# Side-chain replacements in a minibinder against a DUF1080 protein

The target was a bacterial DUF1080 domain-containing protein.

Target sequence: MNSFIGTWQDQGNAKITITGSQNFLTVTYNNGRGPFQGFEIDLTSPVINVNFTDDAPFVGVLGINNGKTQIFWINATVWTKI

Starting binder sequence: HKTPAQIYLEYLISVLERLGEGVAYTRRLGRSGDGTRATARERANLLARAYDYVAAEIEREKAAQ

The two are predicted to dock like this:
């Protein structure tokens, strides 16, 4: 099971659904933005790279903060798993 | 032409570069933010650990070729 698969919420309350199999991921916003393609690198600190074709590719890192599973993106954006 | 292994290695290198940019950016935010410096440092450390793991994966991939 891939730790990025699930439903996430950004800091502005948008819901994002990550689906996929193995290392290939699809990222879809609940407002119709997307789908975007992502790839997981399964390391001790799992890493995701997502091609936001309407912006730029971003890399995020999985972490735990105050008991919440989060993705910390290189632009300082944070997604929290719901 | 490139082999699948070379494509993966180049991909890992691009991810490493992006992580390095993220570490630098996040550290810069910590220097500018009053009351948020500790959070920015924790985030930068998380990205830096991921950087080190990707760097290690790059070295393992090189050795496998």
């Amino acid at each position: 099971m891939n730790s990025f698969i699930g439903t996430w919420q950004d800091q502005g309350n948008a819901k994002i659904t990550i689906t996929g199999s193995q290392n290939f991921l699809t990222v879809t916003y609940n407002n119709g933005r997307g789908p975007f393609q992502g790839f997981e690198i399964d390391l001790t600190s799992p890493v995701i790279n997502v091609n936001f074709t309407d912006d730029a590719p971003f890399v995020g890192v999985l972490g735990i903060n105050n008991g919440k599973t989060q993705i910390f993106w290189i632009n300082a954006t944070v997604w929290t798993k719901i | 032409h490139k082999t699948p292994a070379q494509i993966y290695l180049e991909y890992l290198i691009s991810v490493l570069e992006r992580l390095g940019e993220g570490v630098a950016y996040t550290r810069r935010l910590g220097r500018s933010g009053d009351g948020t410096r500790a959070t920015a440092r924790e985030r930068a450390n998380l990205l830096a650990r991921a950087y080190d793991y990707v760097a290690a994966e790059i070295e393992r991939e090189k050795a496998a070729q």

All structures and binding outcomes here were predicted by computer, and none was measured in an experiment.

## Y25N

The starting design served as the reference. Its Y25, in helix 1, rested against target N75. If asparagine took this place, binding was predicted to weaken greatly. The mutant could not be placed reliably on the target. Asparagine is much shorter than tyrosine and probably could not cover the same patch of loop.

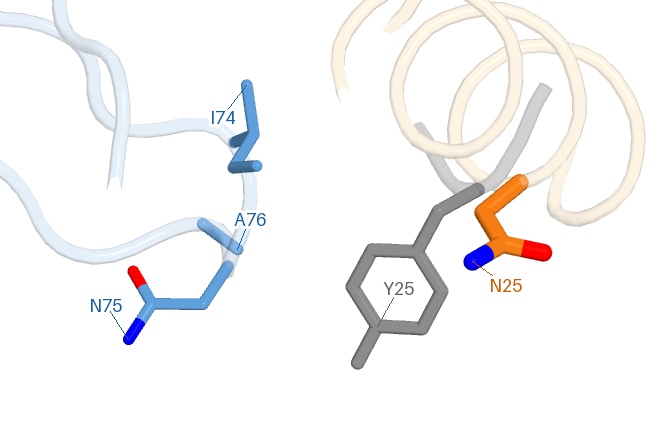
Binder Y25N near target I74, N75 and A76, with the old side chain gray, the new one orange and target residues blue. Here and below, any dashes link polar atoms that lie close in one sampled model; only those that persist from model to model count as bonds in the text.

## V15L

Binder V15, in helix 1, touched the target strand residues I41, N49 and V59. In short, V15L likely meant worse binding. No dependable bound arrangement emerged. Since both side chains are hydrophobic, the difficulty probably lay in leucine's extra length and different branching.

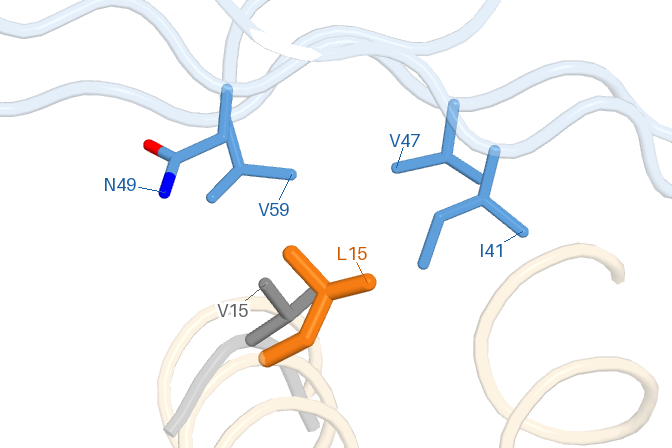
Binder V15L with target I41, V47, N49 and V59.

## R18W

Binder R18, in helix 1, lay against target V59 and I74. Tryptophan in its place weakened predicted binding sharply. The modelled complex was too uncertain to show new contacts. A broad, rigid ring may have been unable to follow the path of arginine's slender chain.

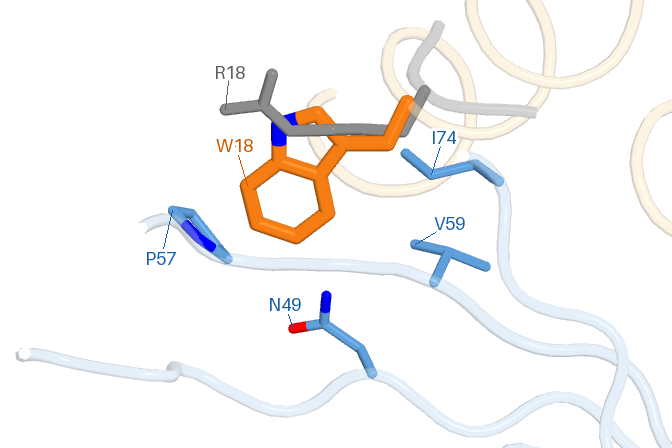
Binder R18W with target N49, P57, V59 and I74.

## R18P

Proline next replaced the same arginine beside target V59 and I74. The prediction was for binding much weakened relative to the reference. The binder's position was unresolved. Proline lacks arginine's reach and, having no backbone amide hydrogen, may also have disturbed helix 1.

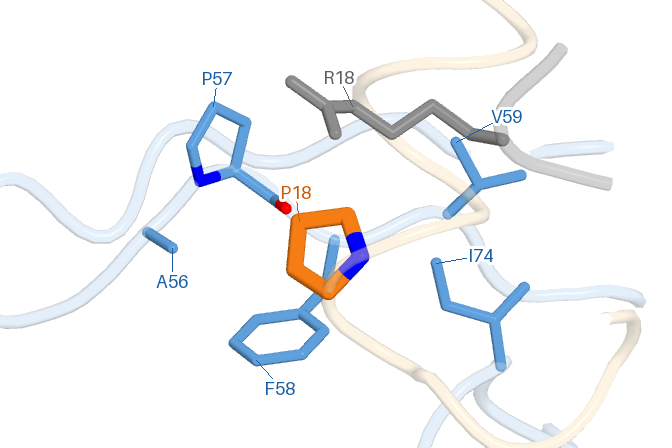
Binder R18P, overlaid on the reference pose, with target P57, V59 and I74.

## L47R

Binder L47, in helix 2, contacted target V61. With L47R, the binder was expected to hold the target far less avidly. No convincing complex was obtained. The replacement presumably brought a charge onto a nonpolar strand surface, where it would lose water without gaining a partner.

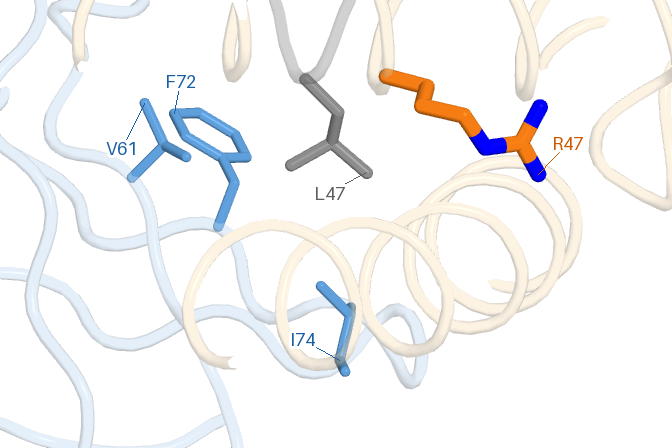
Binder L47R, overlaid on the reference pose, with target V61, F72 and I74.

## A50D

One turn along helix 2, binder A50 also touched target V61. Introducing A50D lowered computed binding steeply and left the mutant without a trustworthy placement. Aspartate is larger than alanine and charged, and either property could have prevented a close approach to the valine.

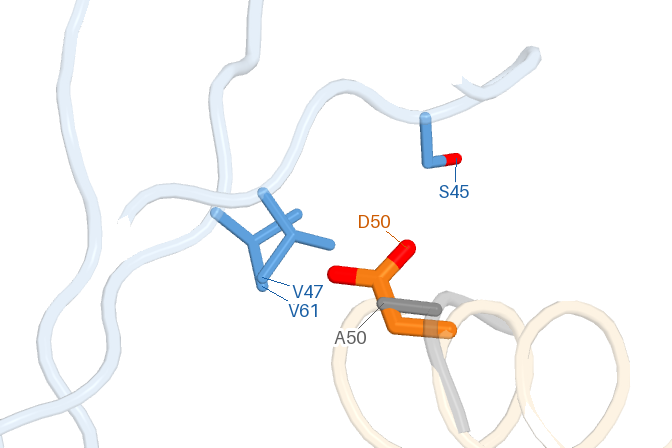
Binder A50D, overlaid on the reference pose, with target S45, V47 and V61.

## R18V

The reference still had R18 against target V59 and I74. If valine was introduced there, binding was predicted to fall a long way. New contacts could not be assigned. Although valine matched its neighbours in hydrophobicity, it probably lacked the necessary length or polar tip.

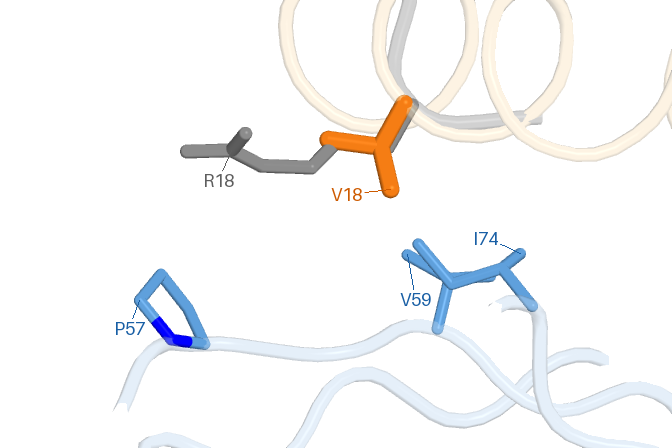
Binder R18V with target P57, V59 and I74.

## Y53L

Binder Y53, in helix 2, met the target loop formed by L43, T44 and S45. The short verdict on Y53L was likely better binding, and this mutant became the reference.

Leucine kept all three contacts, while neighbouring binder V54 lost its contact with target L43. The contacts alone therefore did not explain the gain, although a smaller side chain may have fitted the loop more comfortably.

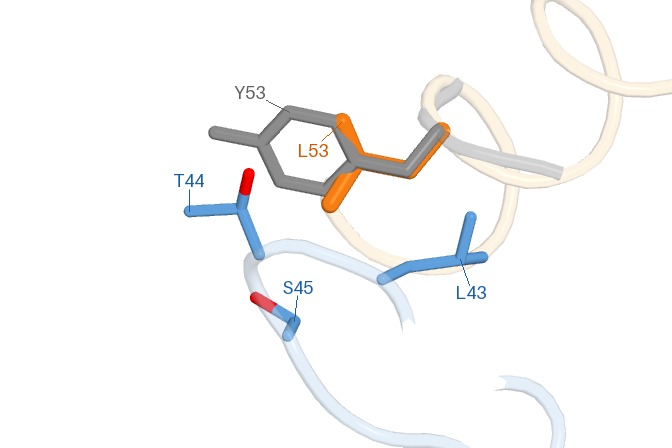
Binder Y53L with target L43, T44 and S45.

## G22M

Binder G22, in helix 1, only grazed target I74. Methionine at this position weakened predicted binding severely, and no clear binding arrangement remained. Glycine's lack of a side chain may have let the helix lie close to the target, leaving no room for methionine.

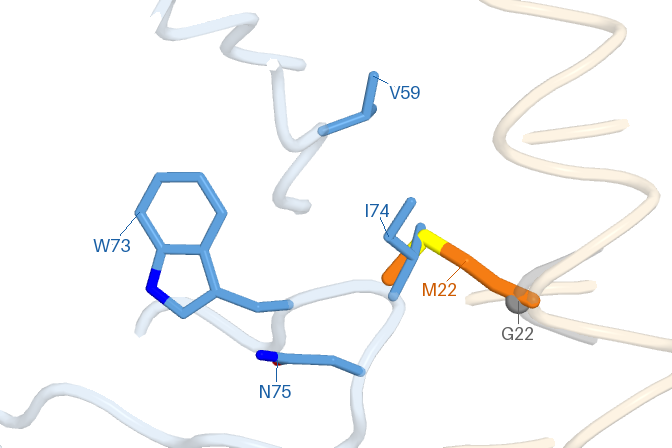
Binder G22M, overlaid on the reference pose, with target V59, W73, I74 and N75.

## Y11F

In the reference, Y11 of helix 1 touched target F39 and N49 and formed a hydrogen bond to the latter. For Y11F, the prediction was improved binding, and the replacement was carried forward with Y53L.

Phenylalanine gave up the hydrogen bond, kept both neighbours and also reached target I41, as tyrosine had in the starting design. Removing the hydroxyl perhaps let the ring settle better on this largely hydrophobic patch.

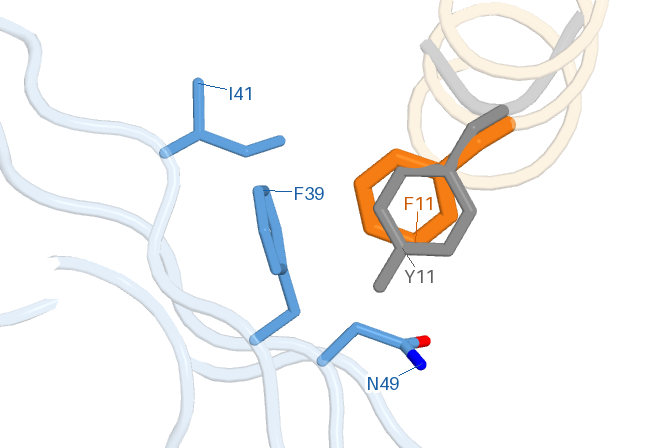
Binder Y11F with target F39, I41 and N49.

## G22E

Binder G22 made only a glancing contact with target I74. With G22E, the binder was expected to bind far less avidly, and its placement became uncertain. Because charged glutamate and nonpolar methionine fared alike, crowding was a likelier common cause than charge.

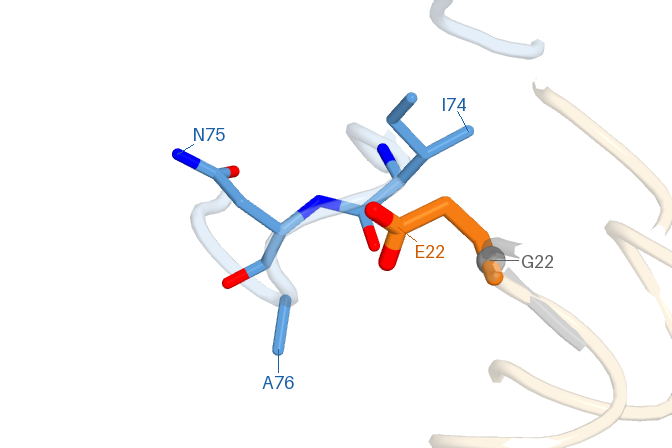
Binder G22E, overlaid on the reference pose, with target I74, N75 and A76.

## R18I

In this reference, R18 touched target P57 as well as V59 and I74. Introducing R18I lowered predicted binding. Isoleucine retained the contacts with V59 and I74 but lost P57, which suggested that it could mimic the nonpolar stem of arginine without matching its reach.

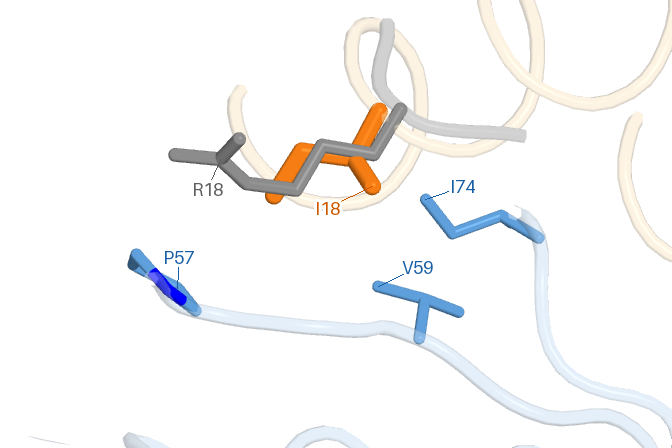
Binder R18I with target P57, V59 and I74.

## L53W

Binder L53 rested on target L43, T44 and S45. If tryptophan was introduced here, binding was predicted to weaken greatly. The ring still touched L43 and S45 but no longer T44. Together with the earlier comparison against tyrosine, this suggested that the target loop suited a compact aliphatic group better than a bulky aromatic one.

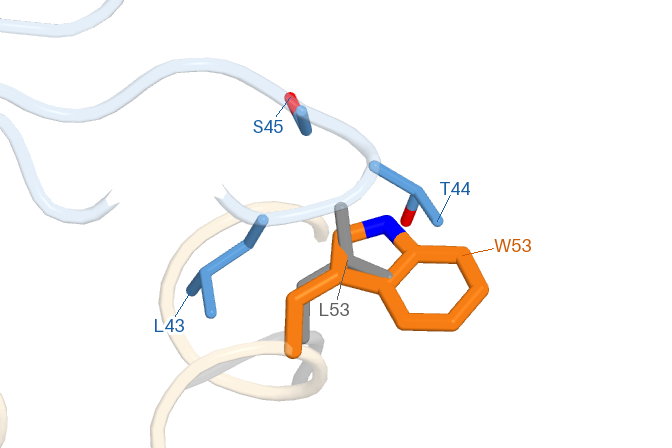
Binder L53W with target L43, T44 and S45.

## L29V

Binder L29, in helix 1, just brushed target A76. Put briefly, L29V likely meant much worse binding. The mutant had no reliable bound position. So slight a contact did not explain so large a loss, though valine's lower preference for helices may have contributed.

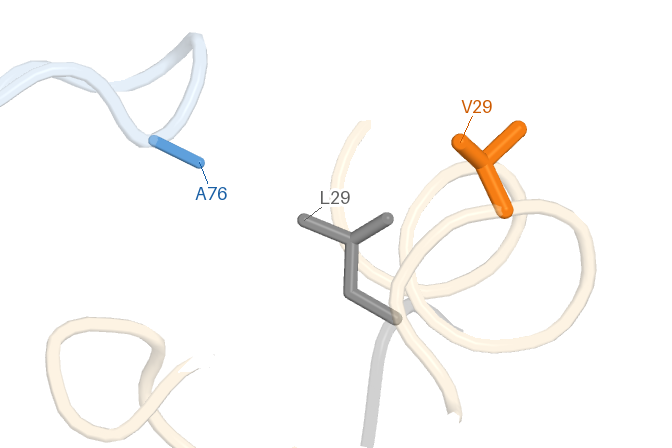
Binder L29V, overlaid on the reference pose, with target A76.

## L47A

Alanine replaced binder L47, which lay against target V61. This replacement weakened computed binding heavily, leaving the complex poorly defined. A methyl group probably covered too little of the target strand. With the arginine result, this pointed to a need for both bulk and nonpolar character.

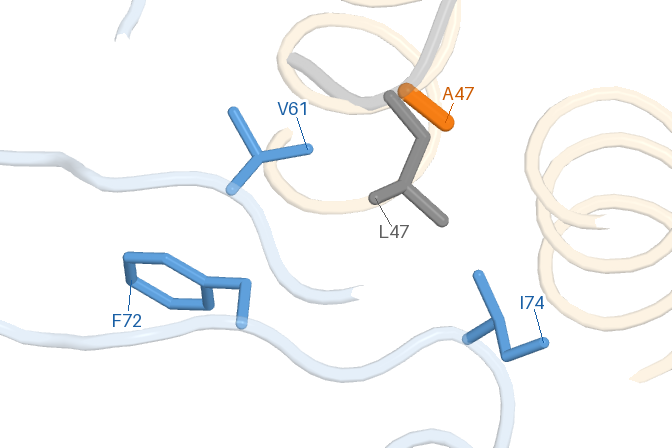
Binder L47A, overlaid on the reference pose, with target V61, F72 and I74.

## L46P

Binder L46, in helix 2, touched target V61 and F72. The prediction for L46P was improved binding relative to the reference, and it was retained alongside Y11F and Y53L.

Proline contacted only F72, but other contacts shifted. Binder T26 gained target A76, binder R43 gained target V78, and binder L47 gained target F72. Meanwhile binder Y8 lost target F39, and binder L53 lost target L43. Proline usually disrupts helices, yet here it may have adjusted the binder's seating in a useful way.

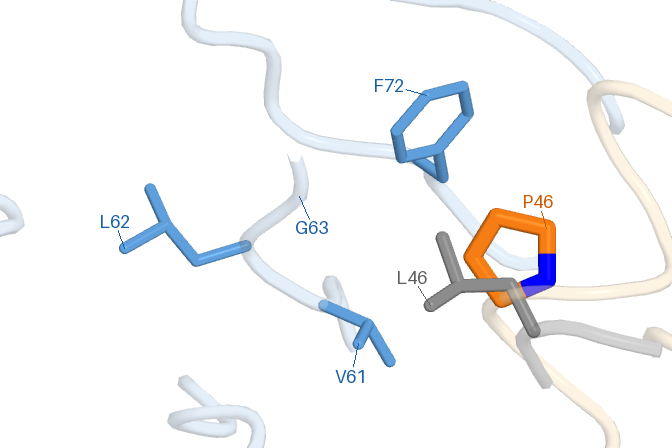
Binder L46P with target V61, L62, G63 and F72.

## R18M

Binder R18 now formed a hydrogen bond to target N49 while lying against P57, V59 and I74. With R18M, the binder was expected to hold the target far less tightly. No credible bound arrangement was found. Methionine is long and flexible, so the loss suggested that arginine's charged, hydrogen-bonding tip mattered too.

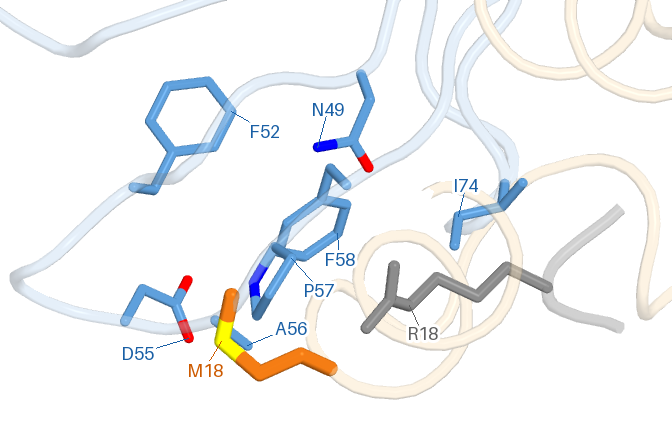
Binder R18M, overlaid on the reference pose, with target residues including N49, D55, P57 and I74.

## G35L

Binder G35, in the loop between the helices, had no consistent contact with the target. Introducing G35L raised predicted binding, and the mutant became the reference. Leucine made only a marginal contact with target A76, which hardly accounted for the gain. It may also have restricted the motion of the binder's loop.

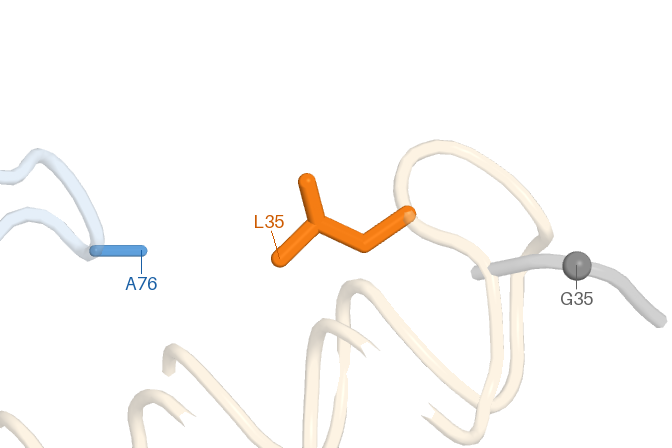
Binder G35L with target A76, the earlier binder overlaid on the new pose.

## D52R

Binder D52, in helix 2, made no lasting target contact. If arginine was introduced, binding was predicted to stay about the same, so the reference kept D52. Arginine likewise found no steady partner, probably explaining why the charge reversal was tolerated. Binder R49 gained a hydrogen bond to target S45, without evident benefit.

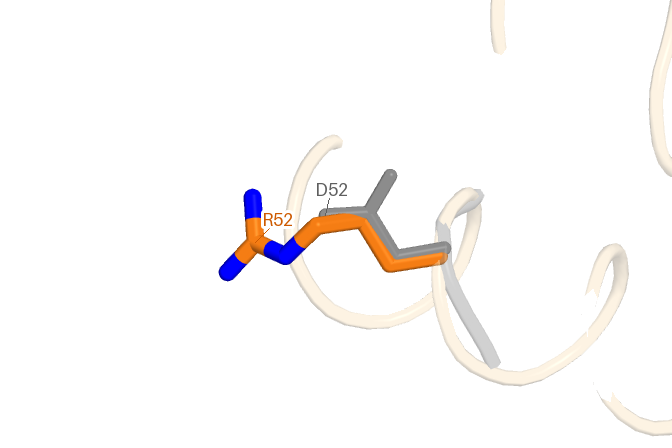
Binder D52R, with no target residue near enough to be drawn.

## The design with Y11F, G35L, L46P and Y53L

The best design overall combined these four replacements. It was predicted to bind far better than the starting design, and its interface was modelled with confidence.

Final binder sequence: HKTPAQIYLEFLISVLERLGEGVAYTRRLGRSGDLTRATARERANPLARAYDLVAAEIEREKAAQ

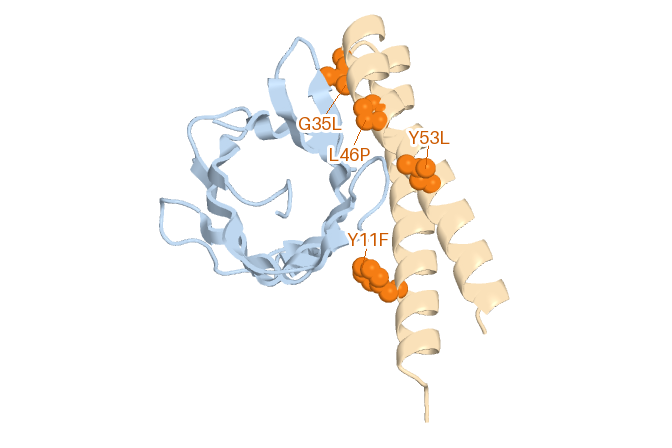
The whole final complex, with the target pale blue, the binder pale orange and side chains that differ from the start as orange spheres.

## What the predictions favored for this target

On binder helix 1, the predictions favored nonpolar side chains against the target strands: phenylalanine at 11 over target F39, I41 and N49, and valine at 15 over target I41 and V59. Binder L12 and L19 added contacts there but were never varied. Arginine at 18 outperformed every alternative tried, and in the final model it lay across target V59 and I74 while hydrogen bonding to the backbone of P57. Tyrosine at 25 covered target N75 and A76.

On helix 2, the favored residues were proline at 46 against target F72, leucine at 47 against target V61 and F72 through I74, alanine at 50 against target V61, and leucine at 53 against target T44 and S45. Binder E42 and R43, both untested, supplied hydrogen bonds to target N65 and the backbone of A76, respectively. At the margin, leucine was preferred at binder positions 29 and 35.

The predictions argued against enlarging binder positions 15 or 22, shortening 18, 25, 29 or 47, placing a large ring at 53, and bringing charge against target V61 from positions 47 or 50.